A glutamate, perched where a strand gives way to a loop, is the landmark of this site on the oxalurate catabolism protein HpxZ from Acidiphilium acidophilum. Our starting point is an 82-residue helical minibinder.

Target: MSDVEINLPEVHAELSAIFDRYERALIENDIDVLNELFWQSDHTIRYGISENLHGFSEIAEYRRRVVNKQASRSLGNTVITTFGNNFGTVNTEFIVEGGRGRQSQTWMRLNHGWRIVAAHVSMPVSHDTDSGQRRSAAADNTA

Starting binder: SLDLSIRAAFDEMQRMLERLYRSVEAGNDDEANEPVRRFQRIYRRAMRLYERRRANGGKPDPELERRIRQAAIQFLGLINFN

Modelled complex:
Amino acid sequence: MSDVEINLPEVHAELSAIFDRYERALIENDIDVLNELFWQSDHTIRYGISENLHGFSEIAEYRRRVVNKQASRSLGNTVITTFGNNFGTVNTEFIVEGGRGRQSQTWMRLNHGWRIVAAHVSMPVSHDTDSGQRRSAAADNTA
Amino acid sequence: SLDLSIRAAFDEMQRMLERLYRSVEAGNDDEANEPVRRFQRIYRRAMRLYERRRANGGKPDPELERRIRQAAIQFLGLINFN
């Protein structure tokens, strides 16, 4: 049995609520909340699909620079896991223009509440499914 | 032809990206409203046309699909989606 308490119910519920607040801020284009929920430190990391941001200053500048409009975004599976009282991860699958993607967020409970200390989003590379399609397996030979 | 329609949709997506870049340079979110909506609609149309092309027996064209999806990734880099 691990000494680290995984998914203590009250901790998990708290992080889940903060994640919902972050996702609502995306829908509402509320940049102030998005910036609030990122750790305001030189150590904060945000790697997006098009940019690598090191430190809160770069993250805040990025938010000011982009157009403040929504993607056509829907969420799929979301997995929230907490470790003890002060640490957790949120891993979410999503669909946007361009296809499916996923995001990973590392959260810490700091003095003023939960903050994202690292974030990573990626989209799978589209690949040629016809290139000798291992599906050639493809029983599509069913003539 | 479907190939001409897909090319036209792709060209319009590129024009909307250019308008979005200009909106970013100008710092004017209001000017982005129309190009955002049009890009999203045109992207969906391009993907539907590509699927219809495949259903009609068109040869796979992974480079065309990649270009369409790459345009969408450029779009996502210009908006606050994540």

All structures and binding effects here are computed rather than measured, and may be mistaken. Mutations always belong to the binder, and the residues they contact belong to the target.

## Design 1: Ala72Ile/Leu76Tyr

Change: Ala72Ile/Leu76Tyr, in helix 3. Predicted effect on the binder's hold: tighter. Position 72 moves from the target's Glu97, our landmark, to Gly98. Tyr76 keeps leucine's contact with Val96, reaches Met123 and hydrogen-bonds to the Glu97 backbone. The binder's Arg44 also gains a salt bridge with Glu97. Larger side chains probably fill this surface better, though we cannot divide the credit. This becomes the current lead.

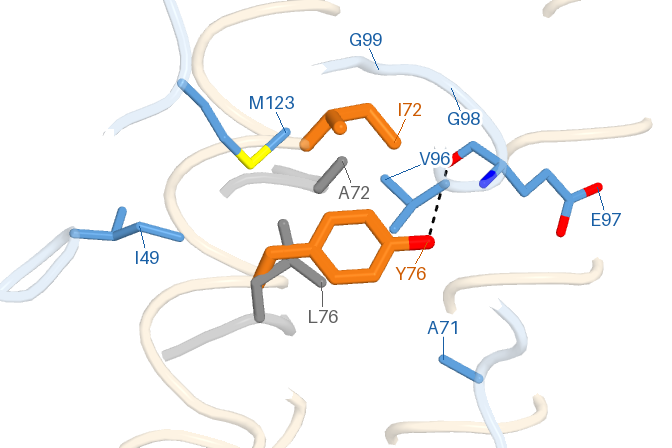
Ala72Ile/Leu76Tyr near Val96, Glu97, Gly98 and Met123, with old side chains gray, new ones orange and target residues blue. These views use one predicted model apiece and draw its polar contacts as dashes; the text goes by what most predictions agree on, which may be fewer bonds.

## Design 2: Phe81Asn

Introducing Phe81Asn into the binder's tail sharply decreases its predicted affinity. Phenylalanine lies against Ile49, Arg73, Phe94 and Val96, a mostly nonpolar patch. Asparagine turns to Arg63, Val66 and Asn68, and the pose shifts. In this arrangement, its hydrogen bonds to Arg63 apparently cannot repay the lost packing.

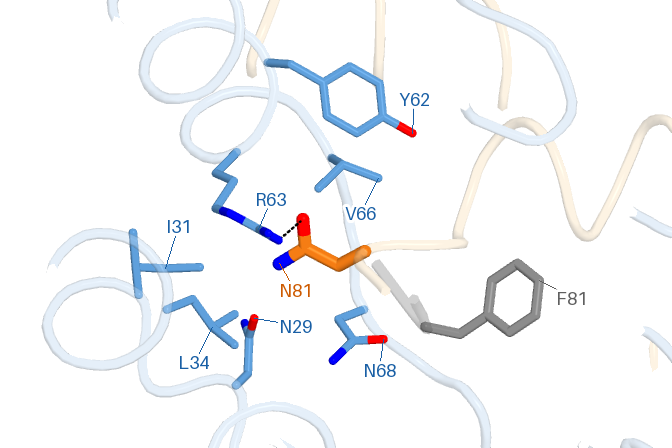
Phe81Asn with target Arg63, Val66 and Asn68.

## Design 3: Phe81Glu

The way I see it, Phe81Glu is a large predicted loss for binding. No reliable pose emerges, so there are no new contacts to read. A carboxylate is costly to bury, and presumably suits the ring's greasy surroundings poorly.

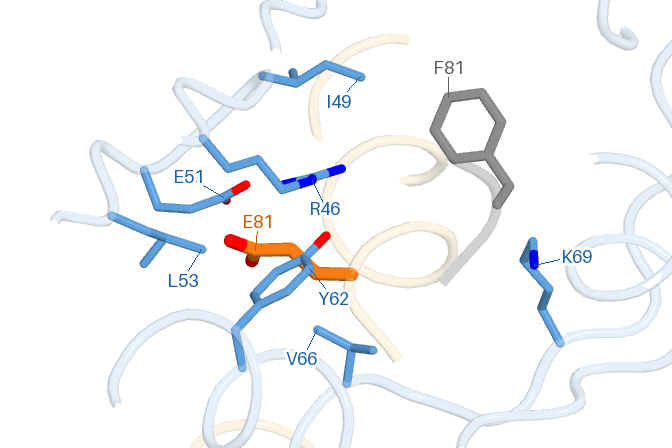
Phe81Glu laid onto the lead's pose, near target Arg46, Ile49, Glu51 and Leu53.

## Design 4: Gln40Glu

Change: Gln40Glu, in helix 2. Modelled effect on the hold: looser. Glutamine only grazes Ala71 and Glu97. Glutamate hydrogen-bonds to the Ser72 backbone but sits against Glu97, where like charges may repel. The pose shifts, and the binder's Ile73 loses Met123 and Val125.

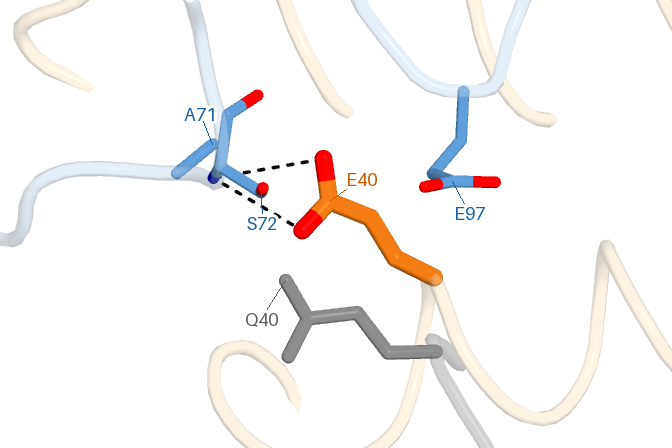
Gln40Glu with target Ala71, Ser72 and Glu97.

## Design 5: Tyr76Glu/Asn82Lys

Introducing Tyr76Glu/Asn82Lys greatly lowers the expected affinity, and the binder finds no dependable pose. Glutamate removes the ring from Val96 and Met123. Lysine replaces the terminal asparagine, which hydrogen-bonds to Gln103, and brings positive charge toward Arg46 and Arg63. Either could be responsible.

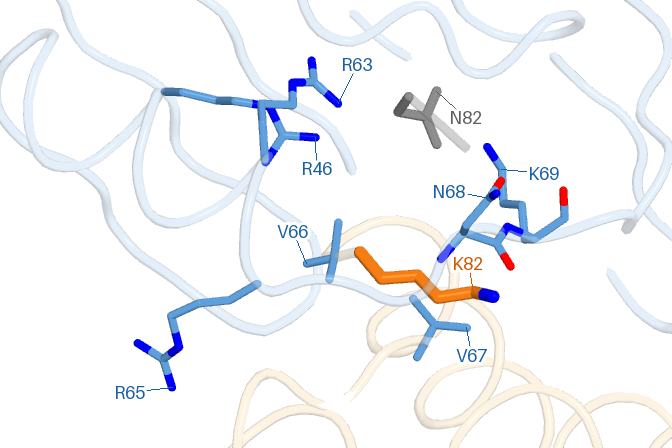
Asn82Lys laid onto the lead's pose, near target Arg46, Arg63 and Arg65.

## Design 6: Arg44Val

As I read the prediction, Arg44Val in helix 2 is a heavy loss for binding. Arginine rests on Glu97 and pairs with its charge, whereas the valine variant has no trustworthy pose. A short, neutral side chain probably can do neither job.

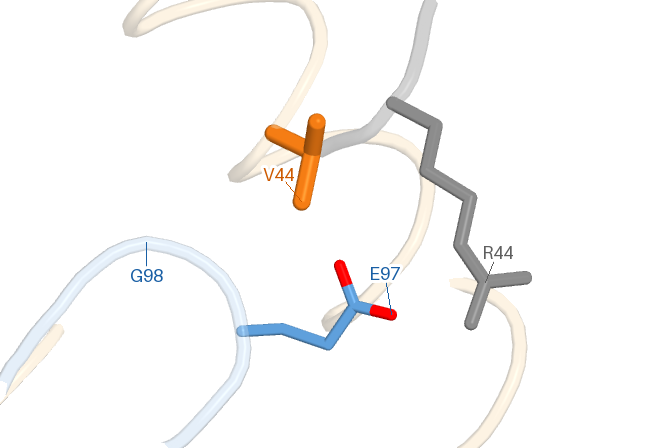
Arg44Val with target Glu97 and Gly98.

## Design 7: Val24Thr

Change: Val24Thr, in helix 1. Predicted effect on the hold: neither tighter nor looser. Valine touches Arg65, and the similarly shaped threonine touches Val66. Elsewhere, contacts with target Val67 go and a hydrogen bond to Arg46 appears, perhaps an even trade. We keep valine.

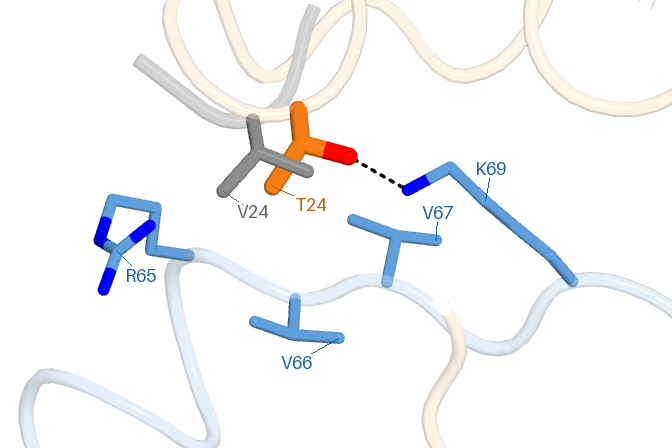
Val24Thr with target Arg65, Val66 and Val67.

## Design 8: Asn80Met

Introducing Asn80Met into the tail increases the predicted affinity. Asparagine hydrogen-bonds to the target's Asn29, Arg63 and Val67 backbone. Methionine gives these up to lie against Gln70 and Phe94, and the pose shifts, with the binder's Phe81 now against Arg63. A flexible, nonpolar chain plausibly suits the aromatic Phe94. This is now the current lead.

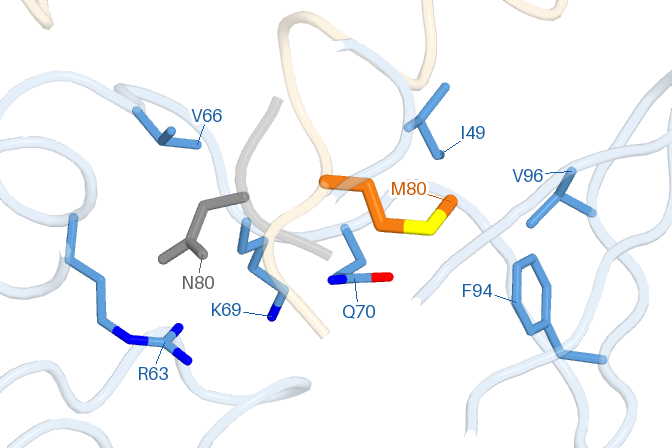
Asn80Met with target Arg63, Gln70, Phe94 and Val96.

## Design 9: Ile79Gln/Asn82Ser

To my eye, Ile79Gln/Asn82Ser is a modelled loss for binding. At the end of helix 3, glutamine contacts Gln70, which isoleucine only brushes. Serine hydrogen-bonds to Arg73 and Gln103 but lacks asparagine's bonds to Arg46 and Gln70 and its packing, including against Val121. A smaller terminal residue may fill the site less well, but neither mutation is tested alone.

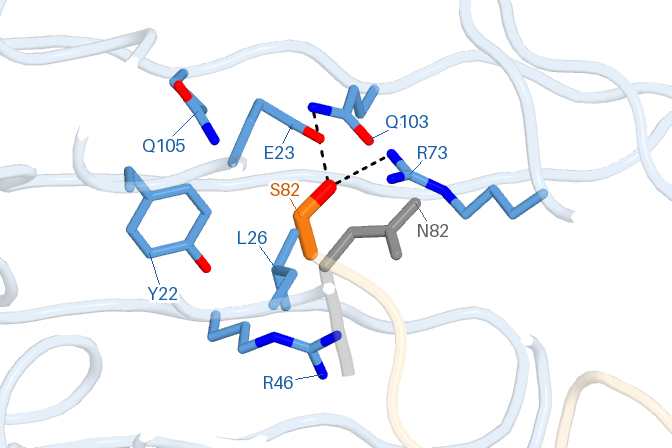
Asn82Ser with target Arg46, Arg73 and Gln103.

## Design 10: Pro62Arg/Phe81Asn

Change: Pro62Arg/Phe81Asn. Computed effect on the hold: about the same. Position 62, in helix 3, makes no lasting contact either way. Asn81 exchanges the ring's packing on Arg46 and Tyr62 for Val66, Asn68 and a side-chain hydrogen bond to Arg63. Why so much milder than design 2? Perhaps because Met80 now covers Phe94, although Arg62 complicates the comparison. The lead stands.

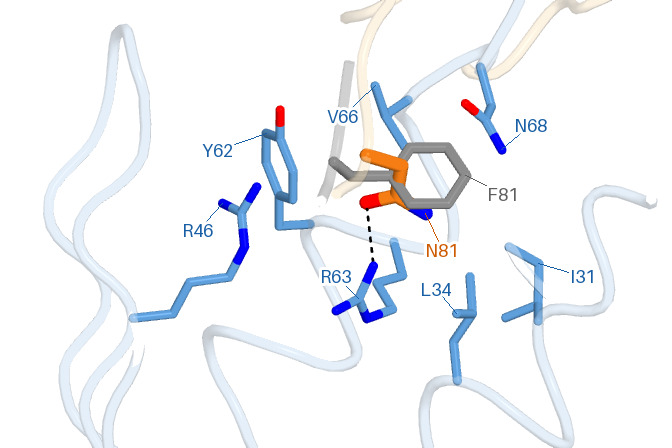
Phe81Asn with target Arg46, Tyr62, Arg63, Val66 and Asn68.

## Design 11: Asp29Lys

Introducing Asp29Lys into helix 2 raises the expected affinity. Aspartate touches only Val67. Lysine stretches along Arg64, Arg65, Val66 and Val67, and hydrogen-bonds to the Arg64 backbone. A positive residue beside arginines seems odd, so reach and backbone bonding probably matter more here than charge. Lys29 joins the current lead.

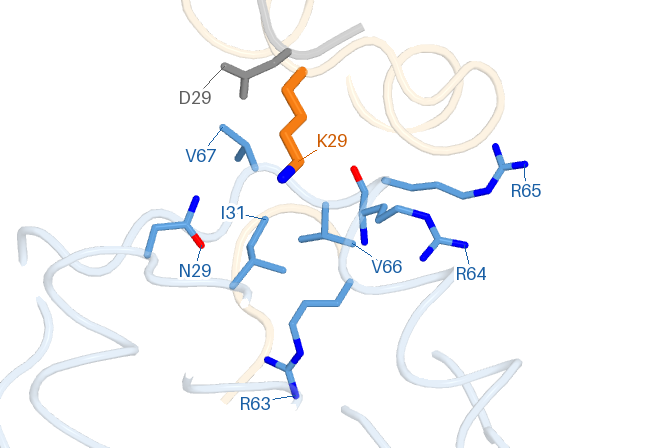
Asp29Lys with target Arg64, Arg65, Val66 and Val67.

## Design 12: Pro62Arg/Ile79Val

The way I see it, Pro62Arg/Ile79Val is a predicted non-event for binding. Arg62 again finds no steady partner. Valine, like isoleucine, contacts Val67 and Lys69 and makes backbone hydrogen bonds with Asn68 and Lys69, so the extra carbon seems dispensable. Neither mutation is kept.

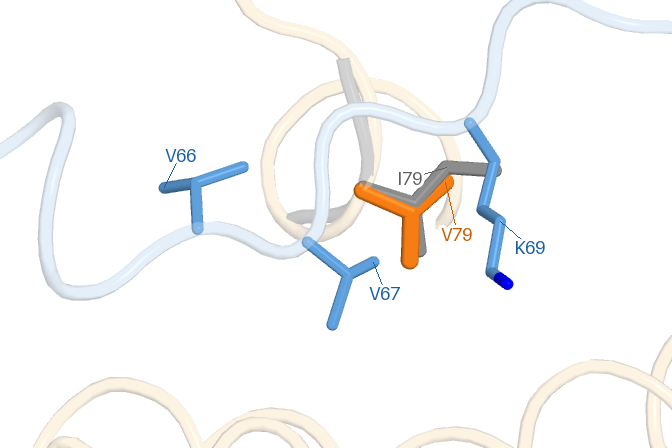
Ile79Val with target Val66, Val67 and Lys69.

## Design 13: Arg44Glu

Change: Arg44Glu. Modelled effect on the hold: looser. Glutamate still touches Glu97, but the salt bridge becomes a meeting of like charges, the likely cost. Its retained packing may explain why the drop is smaller than with valine, though the leads differ.

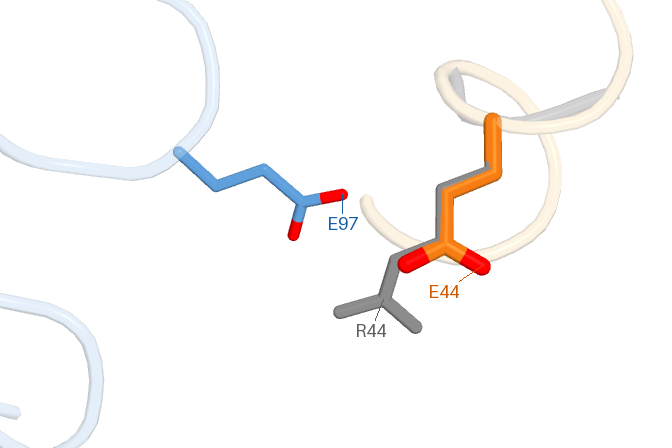
Arg44Glu with target Glu97.

## Design 14: Tyr76Ser

Introducing Tyr76Ser steeply reduces the predicted affinity and leaves no credible pose. Serine keeps a hydroxyl but is presumably too short to span Val96 and Met123 or reach the Glu97 backbone. Losing the tyrosine could thus have been enough to explain design 5.

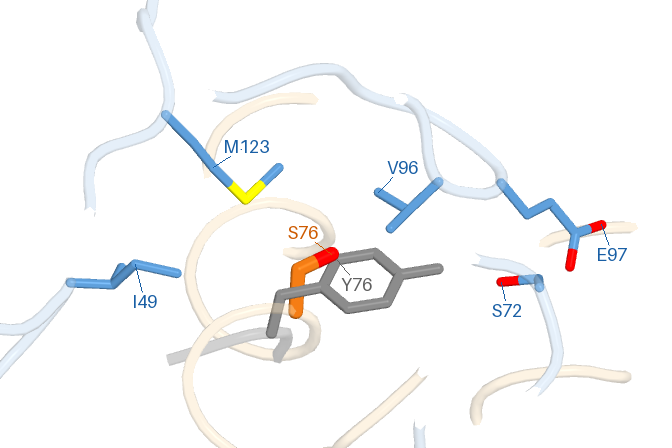
Tyr76Ser laid onto the lead's pose, near target Val96, Glu97 and Met123.

## Design 15: Arg69Glu/Phe81Asn

In my reading, Arg69Glu/Phe81Asn is a computed loss for binding. In helix 3, position 69 trades His127 and a backbone bond to Val125 for packing on Val125 and hydrogen bonds to Ser126. Asn81 again bonds to Arg63 but abandons the ring's contacts with Arg46, Leu53, Ile59 and Tyr62. That lost packing is a plausible cause, but Glu69 may share the blame.

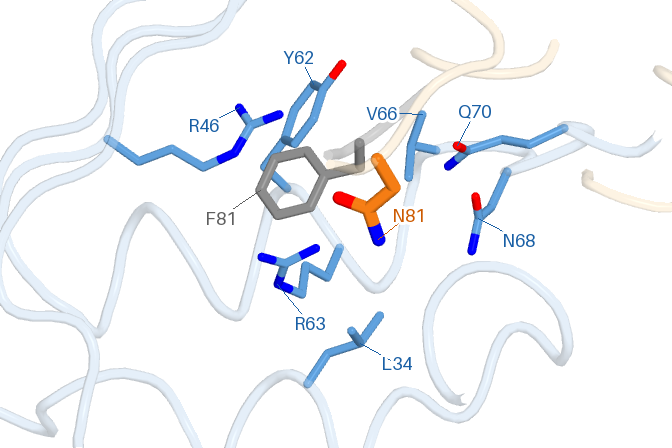
Phe81Asn with target Arg46, Tyr62, Arg63, Val66 and Asn68.

## Design 16: Pro62Arg

Change: Pro62Arg. Predicted effect on the hold: essentially none. Neither residue keeps contact with the target, which suggests that this mutation was also a bystander in designs 10 and 12. Proline stays.

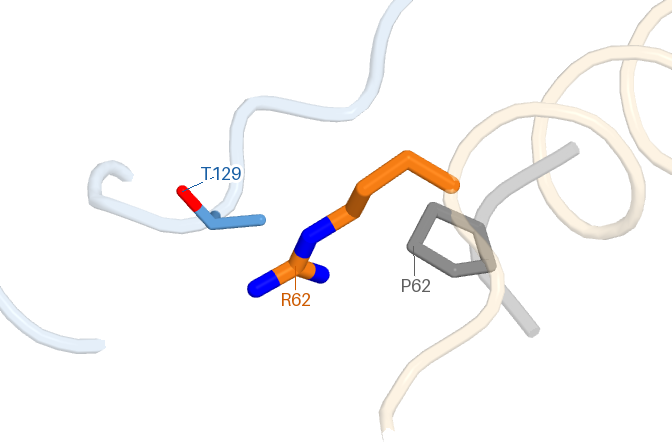
Pro62Arg with target Thr129.

## What the target wants

The best design overall is design 11, carrying Asp29Lys/Ala72Ile/Leu76Tyr/Asn80Met. It has a confidently modelled interface and is predicted to bind far better than the start.

Final binder: SLDLSIRAAFDEMQRMLERLYRSVEAGNKDEANEPVRRFQRIYRRAMRLYERRRANGGKPDPELERRIRQAIIQFYGLIMFN

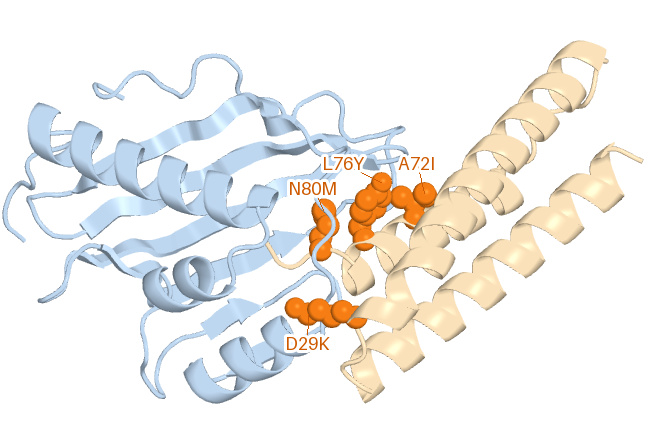
The final complex, with the target pale blue, the binder pale orange and the mutated side chains as orange spheres.

The predictions favor a large ring at binder position 76, across target Val96 and Met123, with Ile72 alongside on Gly98. They favor arginine at 44 to pair with Glu97, a flexible nonpolar chain at 80 against Phe94, and lysine at 29 along the target's Arg64 to Val67. Phenylalanine is the safest choice at 81, though its importance seems to vary with the pose, and both designs that replace the binder's Asn82 fare worse. Binder position 62 tolerates arginine, 24 threonine and 79 valine.

The models argue against acidic residues facing Glu97 from positions 40 or 44, short side chains at 44 or 76, and glutamate at 81.